# Side-chain swaps in a minibinder against a Pedobacter DUF1905 protein

The target is a DUF1905 domain-containing protein from Pedobacter, possibly a single domain of it. Its site is a hydrophobic patch of strands, bordered by loops and a helix that carry aromatic and basic side chains.

Target sequence: MSKAPLIEGTFLLEKIPGKGGWTYLRLPGVSSDYRGKFGTVKVSGTIDDYELINYGLMPIRDGGLFLPIKAEIRKKTGKKEGDKVFVLLYADAEDMPMAMPEDLLVCLQDEPEAYQTYQSYTETERKAFLDWIGEANQDEVRVRRIAQTIDLLLSKQKR

Starting binder, a helical protein of 86 residues: MSSFERFFEEFRRRAERRDGRFLRTREGRDLFDLVREIYEWVRDDPEIEDPLEAFRQMIELIIDLYPERVRRFLRRALRLAERYMQ

Modelled complex:
């Protein structure tokens, strides 16, 4: 149950210089607890009156987050580079907890949002993760699969 | 068909030729989907003057945050895209 926005405030629409010309919002970084597949943070909420459902915020080098602003959003809000928009974004509400082998459990105890996501998965979905981790025959592979499992849980994606 | 569309068709074709090994893995499918999503975001924006440059900019913005195997995949996509920028 999320009671507070992940990101709330007024932000400037920017455009990358040159002929590529992405329109985007630069947003503050958030806890790594919210990061998912490829470091993205899945959110829902609004930009002005435009509703966003399950959009991905992308990490950038400076520790912040980057949201490309698609043409449809610009058309519907009437906003462009140089304009300010009010942003209200919540982490997607599908945090789900997970029970797992001791080494995975220790990692999830350090990542409470991932642990919560695990607990909401079905027994079949949890078994798929455990089987994949258990197929590793070397410690380095097992550790990597645990880390990848944590990343997937933080993305709130099903396997 | 634009140069950007030809780039992505060739990129997809190359990924499919590796399909017996690459796209059968979940990681390979996820990486291809990452590139496809960026391609579609760029393709669908009529205000972008140079879509190949926009694609390059987005990949370069995010690439250093990933493990080496993902970075190698993204660099391959960049190198292919650059051949179509000429």

Every structure here is computed, and every change in binding is a prediction rather than a measurement. Each mutant is built on and compared with the reference, the best design so far.

## D30E

D30E leaves predicted affinity about level. In binder helix 2, Asp30 lies against target Lys37 and Phe38 and forms a salt bridge with the lysine. The longer glutamate touches both but loses the bridge, which suggests that this ion pair contributes little. The starting design remains the reference.

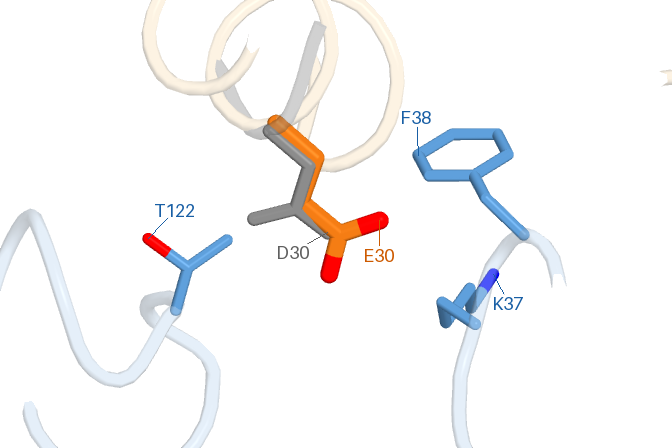
D30E near target Lys37, Phe38 and Thr122, with the old binder overlaid on the new pose; the old side chain is gray, the new one orange and target residues blue. Here and below, any dashes link polar atoms that lie close in one sampled model; the text follows the consensus of the predictions, so the two can differ.

## E27H+A54T+D64W

This mutant comes out behind in the prediction and is dropped. Binder His27 gains a contact with target Phe38. In helix 3, Thr54 touches target Trp22 but lacks the alanine's backbone hydrogen bond to it and its contact with target Gly20. Binder Trp64 trades a salt bridge with target Arg61 for packing against Ile60 and Arg61. Lost polar interactions may outweigh the added packing, though no swap is isolated.

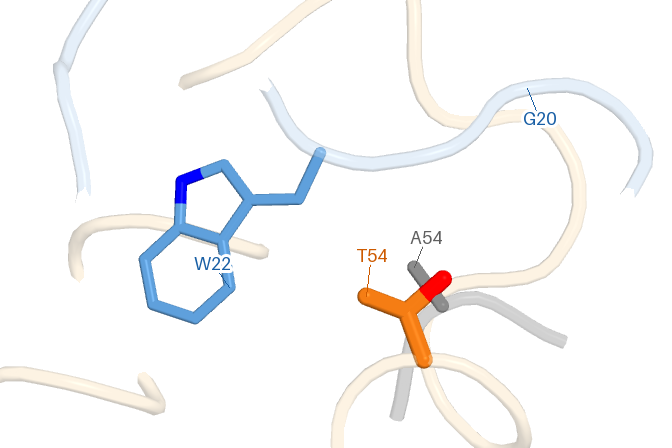
A54T beside target Gly20 and Trp22.

## L34F

Predicted affinity is higher with L34F. Leu34, in binder helix 2, reaches only target Phe38, whereas phenylalanine also reaches target Met58. The larger ring probably fills space between that loop and the strand surface. This mutant becomes the reference.

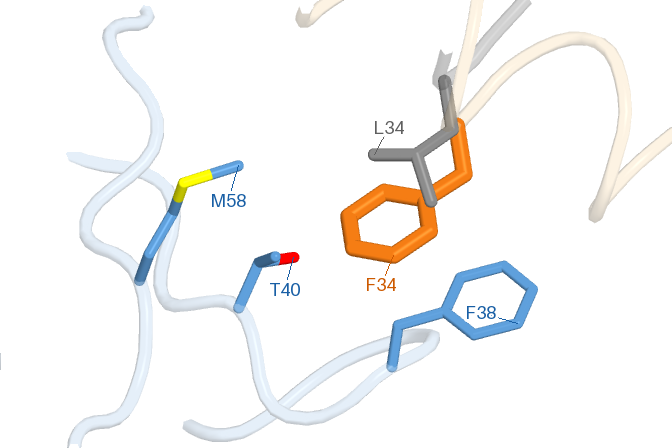
L34F with target Phe38, Thr40 and Met58.

## E47R+E49R+Y66I

With these swaps, predicted affinity is far lower, and none is kept. In the reference, binder loop residue Glu47 pairs with target Arg74, Glu49 makes a backbone hydrogen bond with target Lys19, and Tyr66 both touches target Phe38 and hydrogen-bonds to its backbone. The mutant cannot be placed reliably, so its contacts are unknown. Plausibly the basic rim repels the arginines, while isoleucine cannot supply the tyrosine's hydrogen bond.

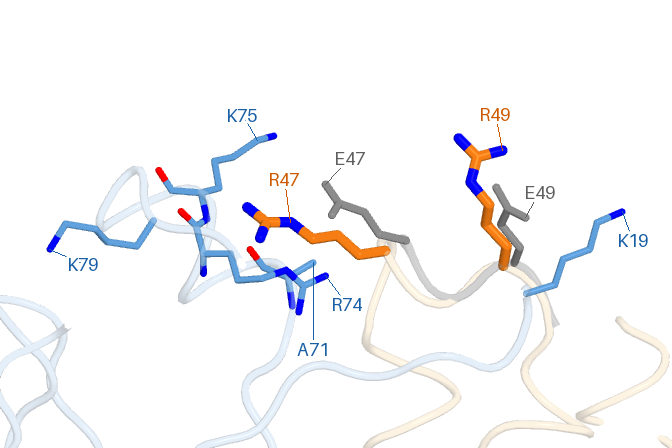
E47R+E49R overlaid on the earlier design's pose, with target Lys19, Ala71, Arg74, Lys75 and Lys79.

## E49D+V70A

The prediction puts E49D+V70A behind, so the reference stands. The shorter Asp49 only grazes target Lys19, and binder positions 49 and 50 both lose their backbone hydrogen bonds to it. In helix 4, Ala70 gives up the valine's contact with target Phe38. Either loss could be responsible.

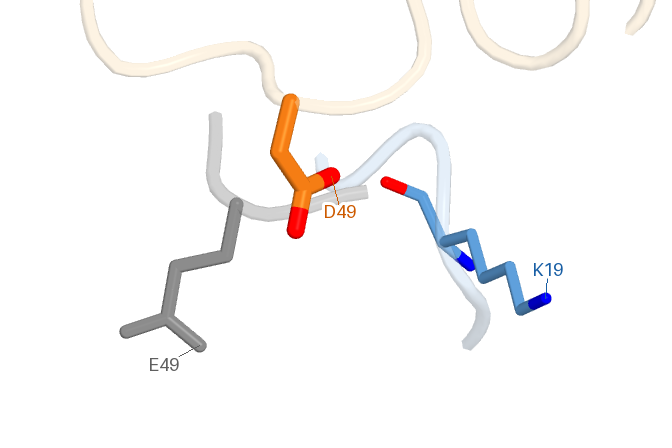
E49D next to target Lys19.

## E49D+L61M

This pair comes out ahead in the prediction, and both swaps enter the reference. The backbone bonds to target Lys19 are again lost, although binder Glu53 now touches that lysine. In helix 3, Leu61 contacts target Ile60 and Phe66, while the flexible Met61 lies against target Trp22 and Phe66. Since both this mutant and the previous one contain E49D, the contrast suggests that Met61 helps, Ala70 hurts, or both.

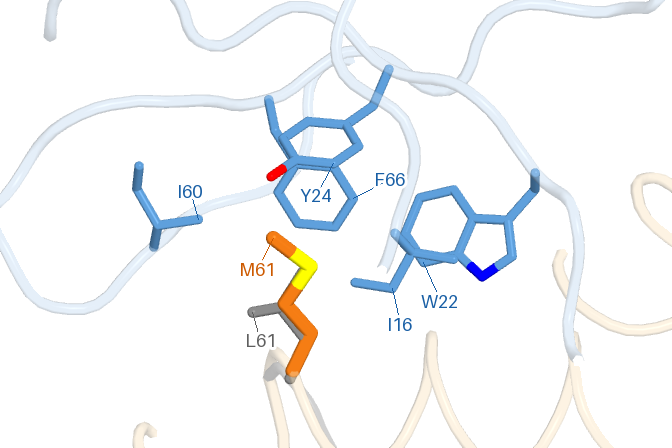
L61M among target Ile16, Trp22, Tyr24, Ile60 and Phe66.

## I62P

I62P makes no clear difference to predicted affinity and is not kept. Proline at this helix 3 position retains target Phe66 and exchanges target Met58 for Pro59. Proline usually strains a helix, but here the replacement contact may compensate.

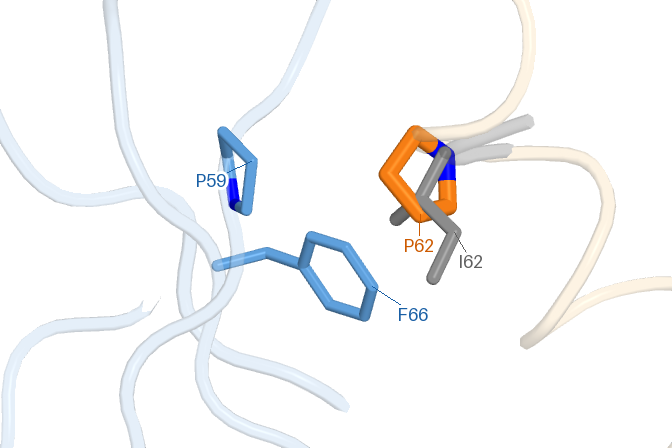
I62P with target Pro59 and Phe66, the old binder overlaid on the new pose.

## F34M+I48V+E53D

Predicted affinity is lower for this mutant, which is set aside. Binder Phe34 spans target Phe38, Thr40 and Met58, but methionine keeps only Phe38. In the binder loop, Val48 loses the isoleucine's contact with target Trp22. Asp53 in helix 3 gains a hydrogen bond to the backbone of target Gly20 but leaves Lys19. Thinner hydrophobic packing is a likely cause, though the swaps cannot be separated.

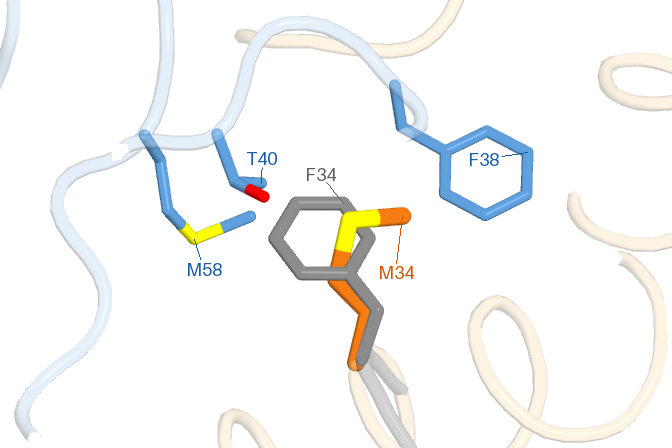
F34M with target Phe38, Thr40 and Met58, the old binder overlaid on the new pose.

## A54V+Q57V

A54V+Q57V falls behind in the prediction and is discarded. Gln57, in binder helix 3, hydrogen-bonds to target Trp22 and the backbones of Pro17 and Gly20. Valine has no polar side-chain atoms and keeps only the contact with target Ile16. Binder Val54 adds packing against target Trp22, apparently too little to offset the lost bonds.

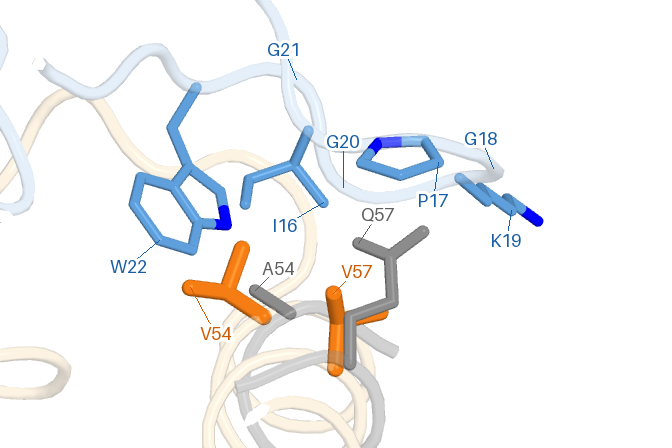
A54V+Q57V along the target stretch from Ile16 to Trp22.

## M58T

M58T lowers predicted affinity, so methionine stays. From helix 3, binder Met58 reaches target Trp22, Met58, Phe66 and Pro68. The short, polar threonine reaches only Trp22, probably leaving the middle of the hydrophobic patch underfilled.

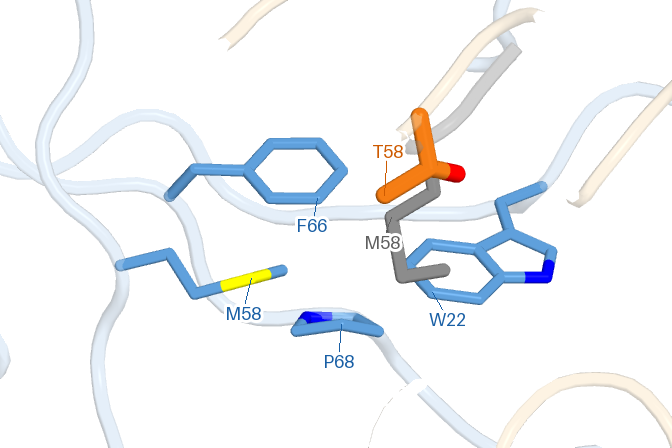
Binder swap M58T facing target Trp22, Met58, Phe66 and Pro68.

## D64Y

The D64Y mutant comes out behind in the prediction and is not adopted. Asp64, late in binder helix 3, forms a salt bridge with target Arg61, whereas tyrosine merely rests against it. Together with the earlier mutant containing Trp64, this suggests that charge serves better here than aromatic bulk.

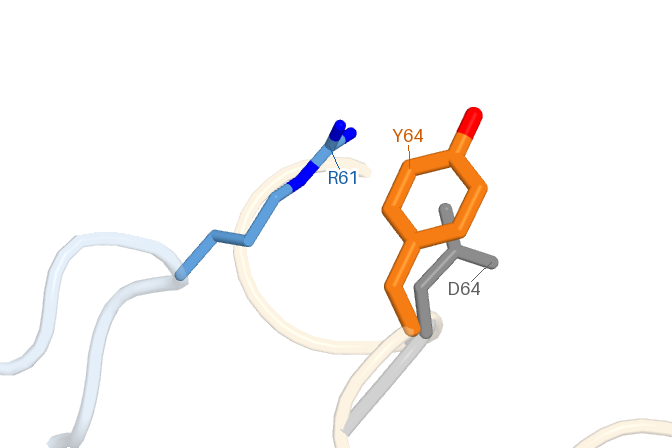
D64Y beside target Arg61, the old binder overlaid on the new pose.

## F34P

Predicted affinity is far lower with F34P, and Phe34 stays. Proline loses target Phe38 and only brushes Thr40 and Met58. The binder shifts, and its Asp45 and Glu47 lose contact with target Ala71, although its Glu37 gains a salt bridge with target Lys42. Beyond removing the ring, proline probably distorts helix 2.

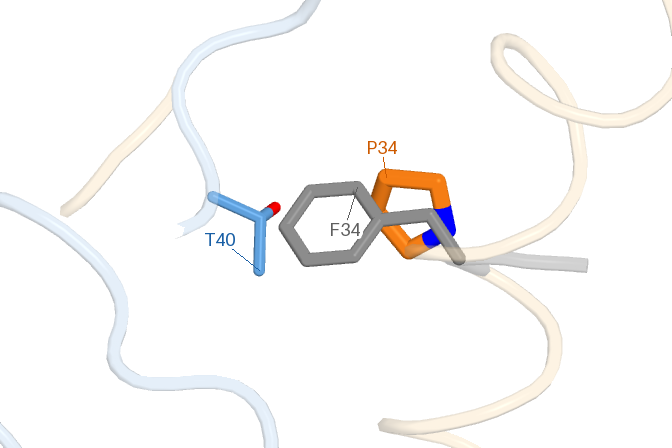
F34P near target Thr40, the old binder overlaid on the new pose.

## E40R+W41K+D49E

These swaps give higher predicted affinity, and all are carried forward. In binder helix 2, Trp41 lies against target Trp22, Pro68, Ile69 and Lys70. Lys41 instead runs along target Met58 and Pro68 and hydrogen-bonds to the backbone of Gly56, a role suited to a long hydrocarbon stem with a polar tip.

Binder Arg40 and the restored Glu49 only skim target Gly134 and Lys19, respectively, where their predecessors have no steady contact. The pose also shifts, and binder Glu37 pairs with target Lys42. The new polar contacts may explain the gain, but it belongs to the swaps as a set.

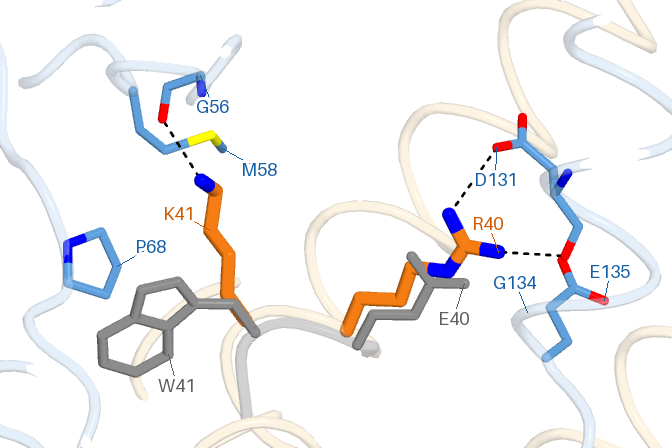
E40R+W41K with target Gly56, Met58, Pro68, Asp131, Gly134 and Glu135, the old binder overlaid on the new pose.

## R56A+I62P

R56A+I62P lands far behind in the prediction and is dropped. Position 56, in binder helix 3, has no steady target contact as either residue. Binder Pro62 touches target Met58 and Pro59 in place of Phe66. Over in helix 2, Glu37 loses its salt bridge, and Lys41 loses target Gly56 and Met58. The contacts at the swapped positions do not explain so large a drop.

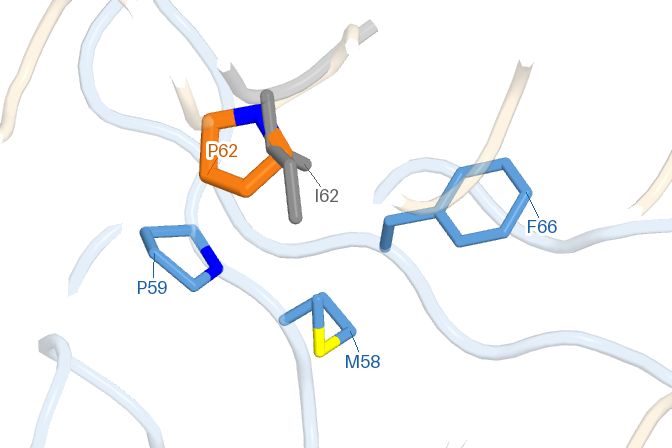
I62P with target Met58, Pro59 and Phe66.

## I62P without R56A

Alone, I62P is roughly even with the reference in the prediction, and Ile62 stays. Proline trades target Phe66 for Pro59, and binder Asp50 loses its hold on target Lys19. The preceding drop therefore seems to require R56A, by itself or combined with proline, perhaps through an effect on the binder's own structure.

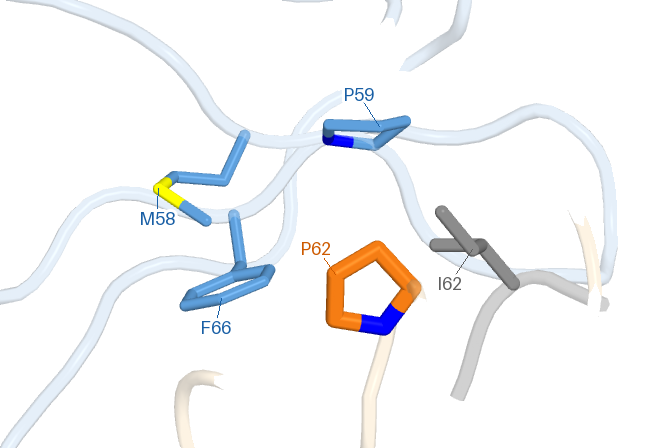
I62P alone, beside target Met58, Pro59 and Phe66.

## E37M

With E37M, predicted affinity is lower, and the reference is unchanged. Methionine in binder helix 2 gains contact with target Met58 but gives up the salt bridge to target Lys42. Binder Ile48 also loses target Trp22. The charge pair appears more useful here than extra hydrophobic contact.

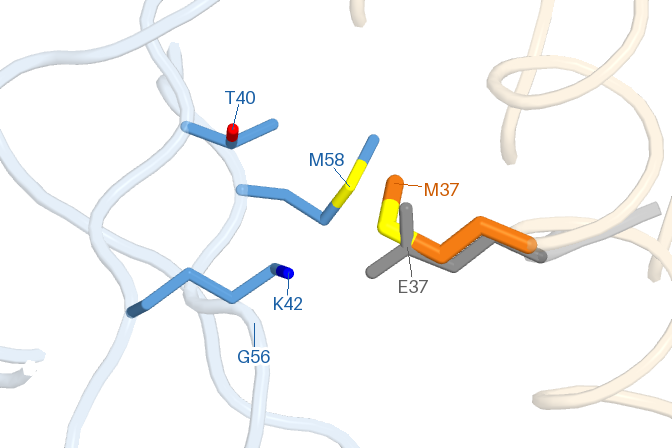
E37M with target Thr40, Lys42, Gly56 and Met58.

## The final design and what the target favors

The best design is the starting binder with L34F+E40R+W41K+L61M, position 49 having returned to glutamate. Its predicted affinity is far higher than the start's, and its interface is modelled with confidence.

Final sequence: MSSFERFFEEFRRRAERRDGRFLRTREGRDLFDFVREIYRKVRDDPEIEDPLEAFRQMIEMIIDLYPERVRRFLRRALRLAERYMQ

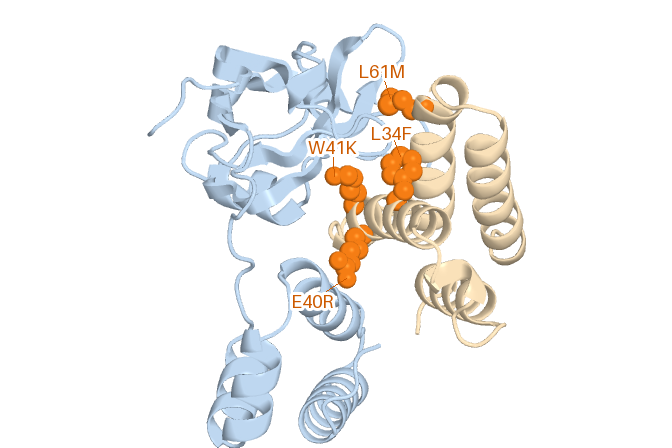
The whole final complex, with the target pale blue, the binder pale orange and side chains that differ from the start as orange spheres.

The predictions favor a well-filled hydrophobic center. An aromatic ring at binder position 34 spans target Phe38 and Met58, while long, flexible methionines at binder positions 58 and 61 cover target Trp22 and Phe66. Binder Ile48, Tyr66 and Val70 extend the packing, though they, like Met61, are tested only in combinations.

Around that center, the predictions favor matched polar groups: binder Glu37 for target Lys42 and binder Asp64 for target Arg61. Combined swaps also support an acid at binder position 47 facing target Arg74, and binder Lys41 and Gln57 as hydrogen-bond donors to the target backbone.

Glutamate at binder position 30 and proline at 62 are tolerated without predicted gain. The predictions argue against proline at 34, a short side chain at 58, and hydrophobic replacements for the acids at 37 and 64. Less directly, they also argue against removing binder Arg56 or placing arginines in the loop that faces the target's basic rim.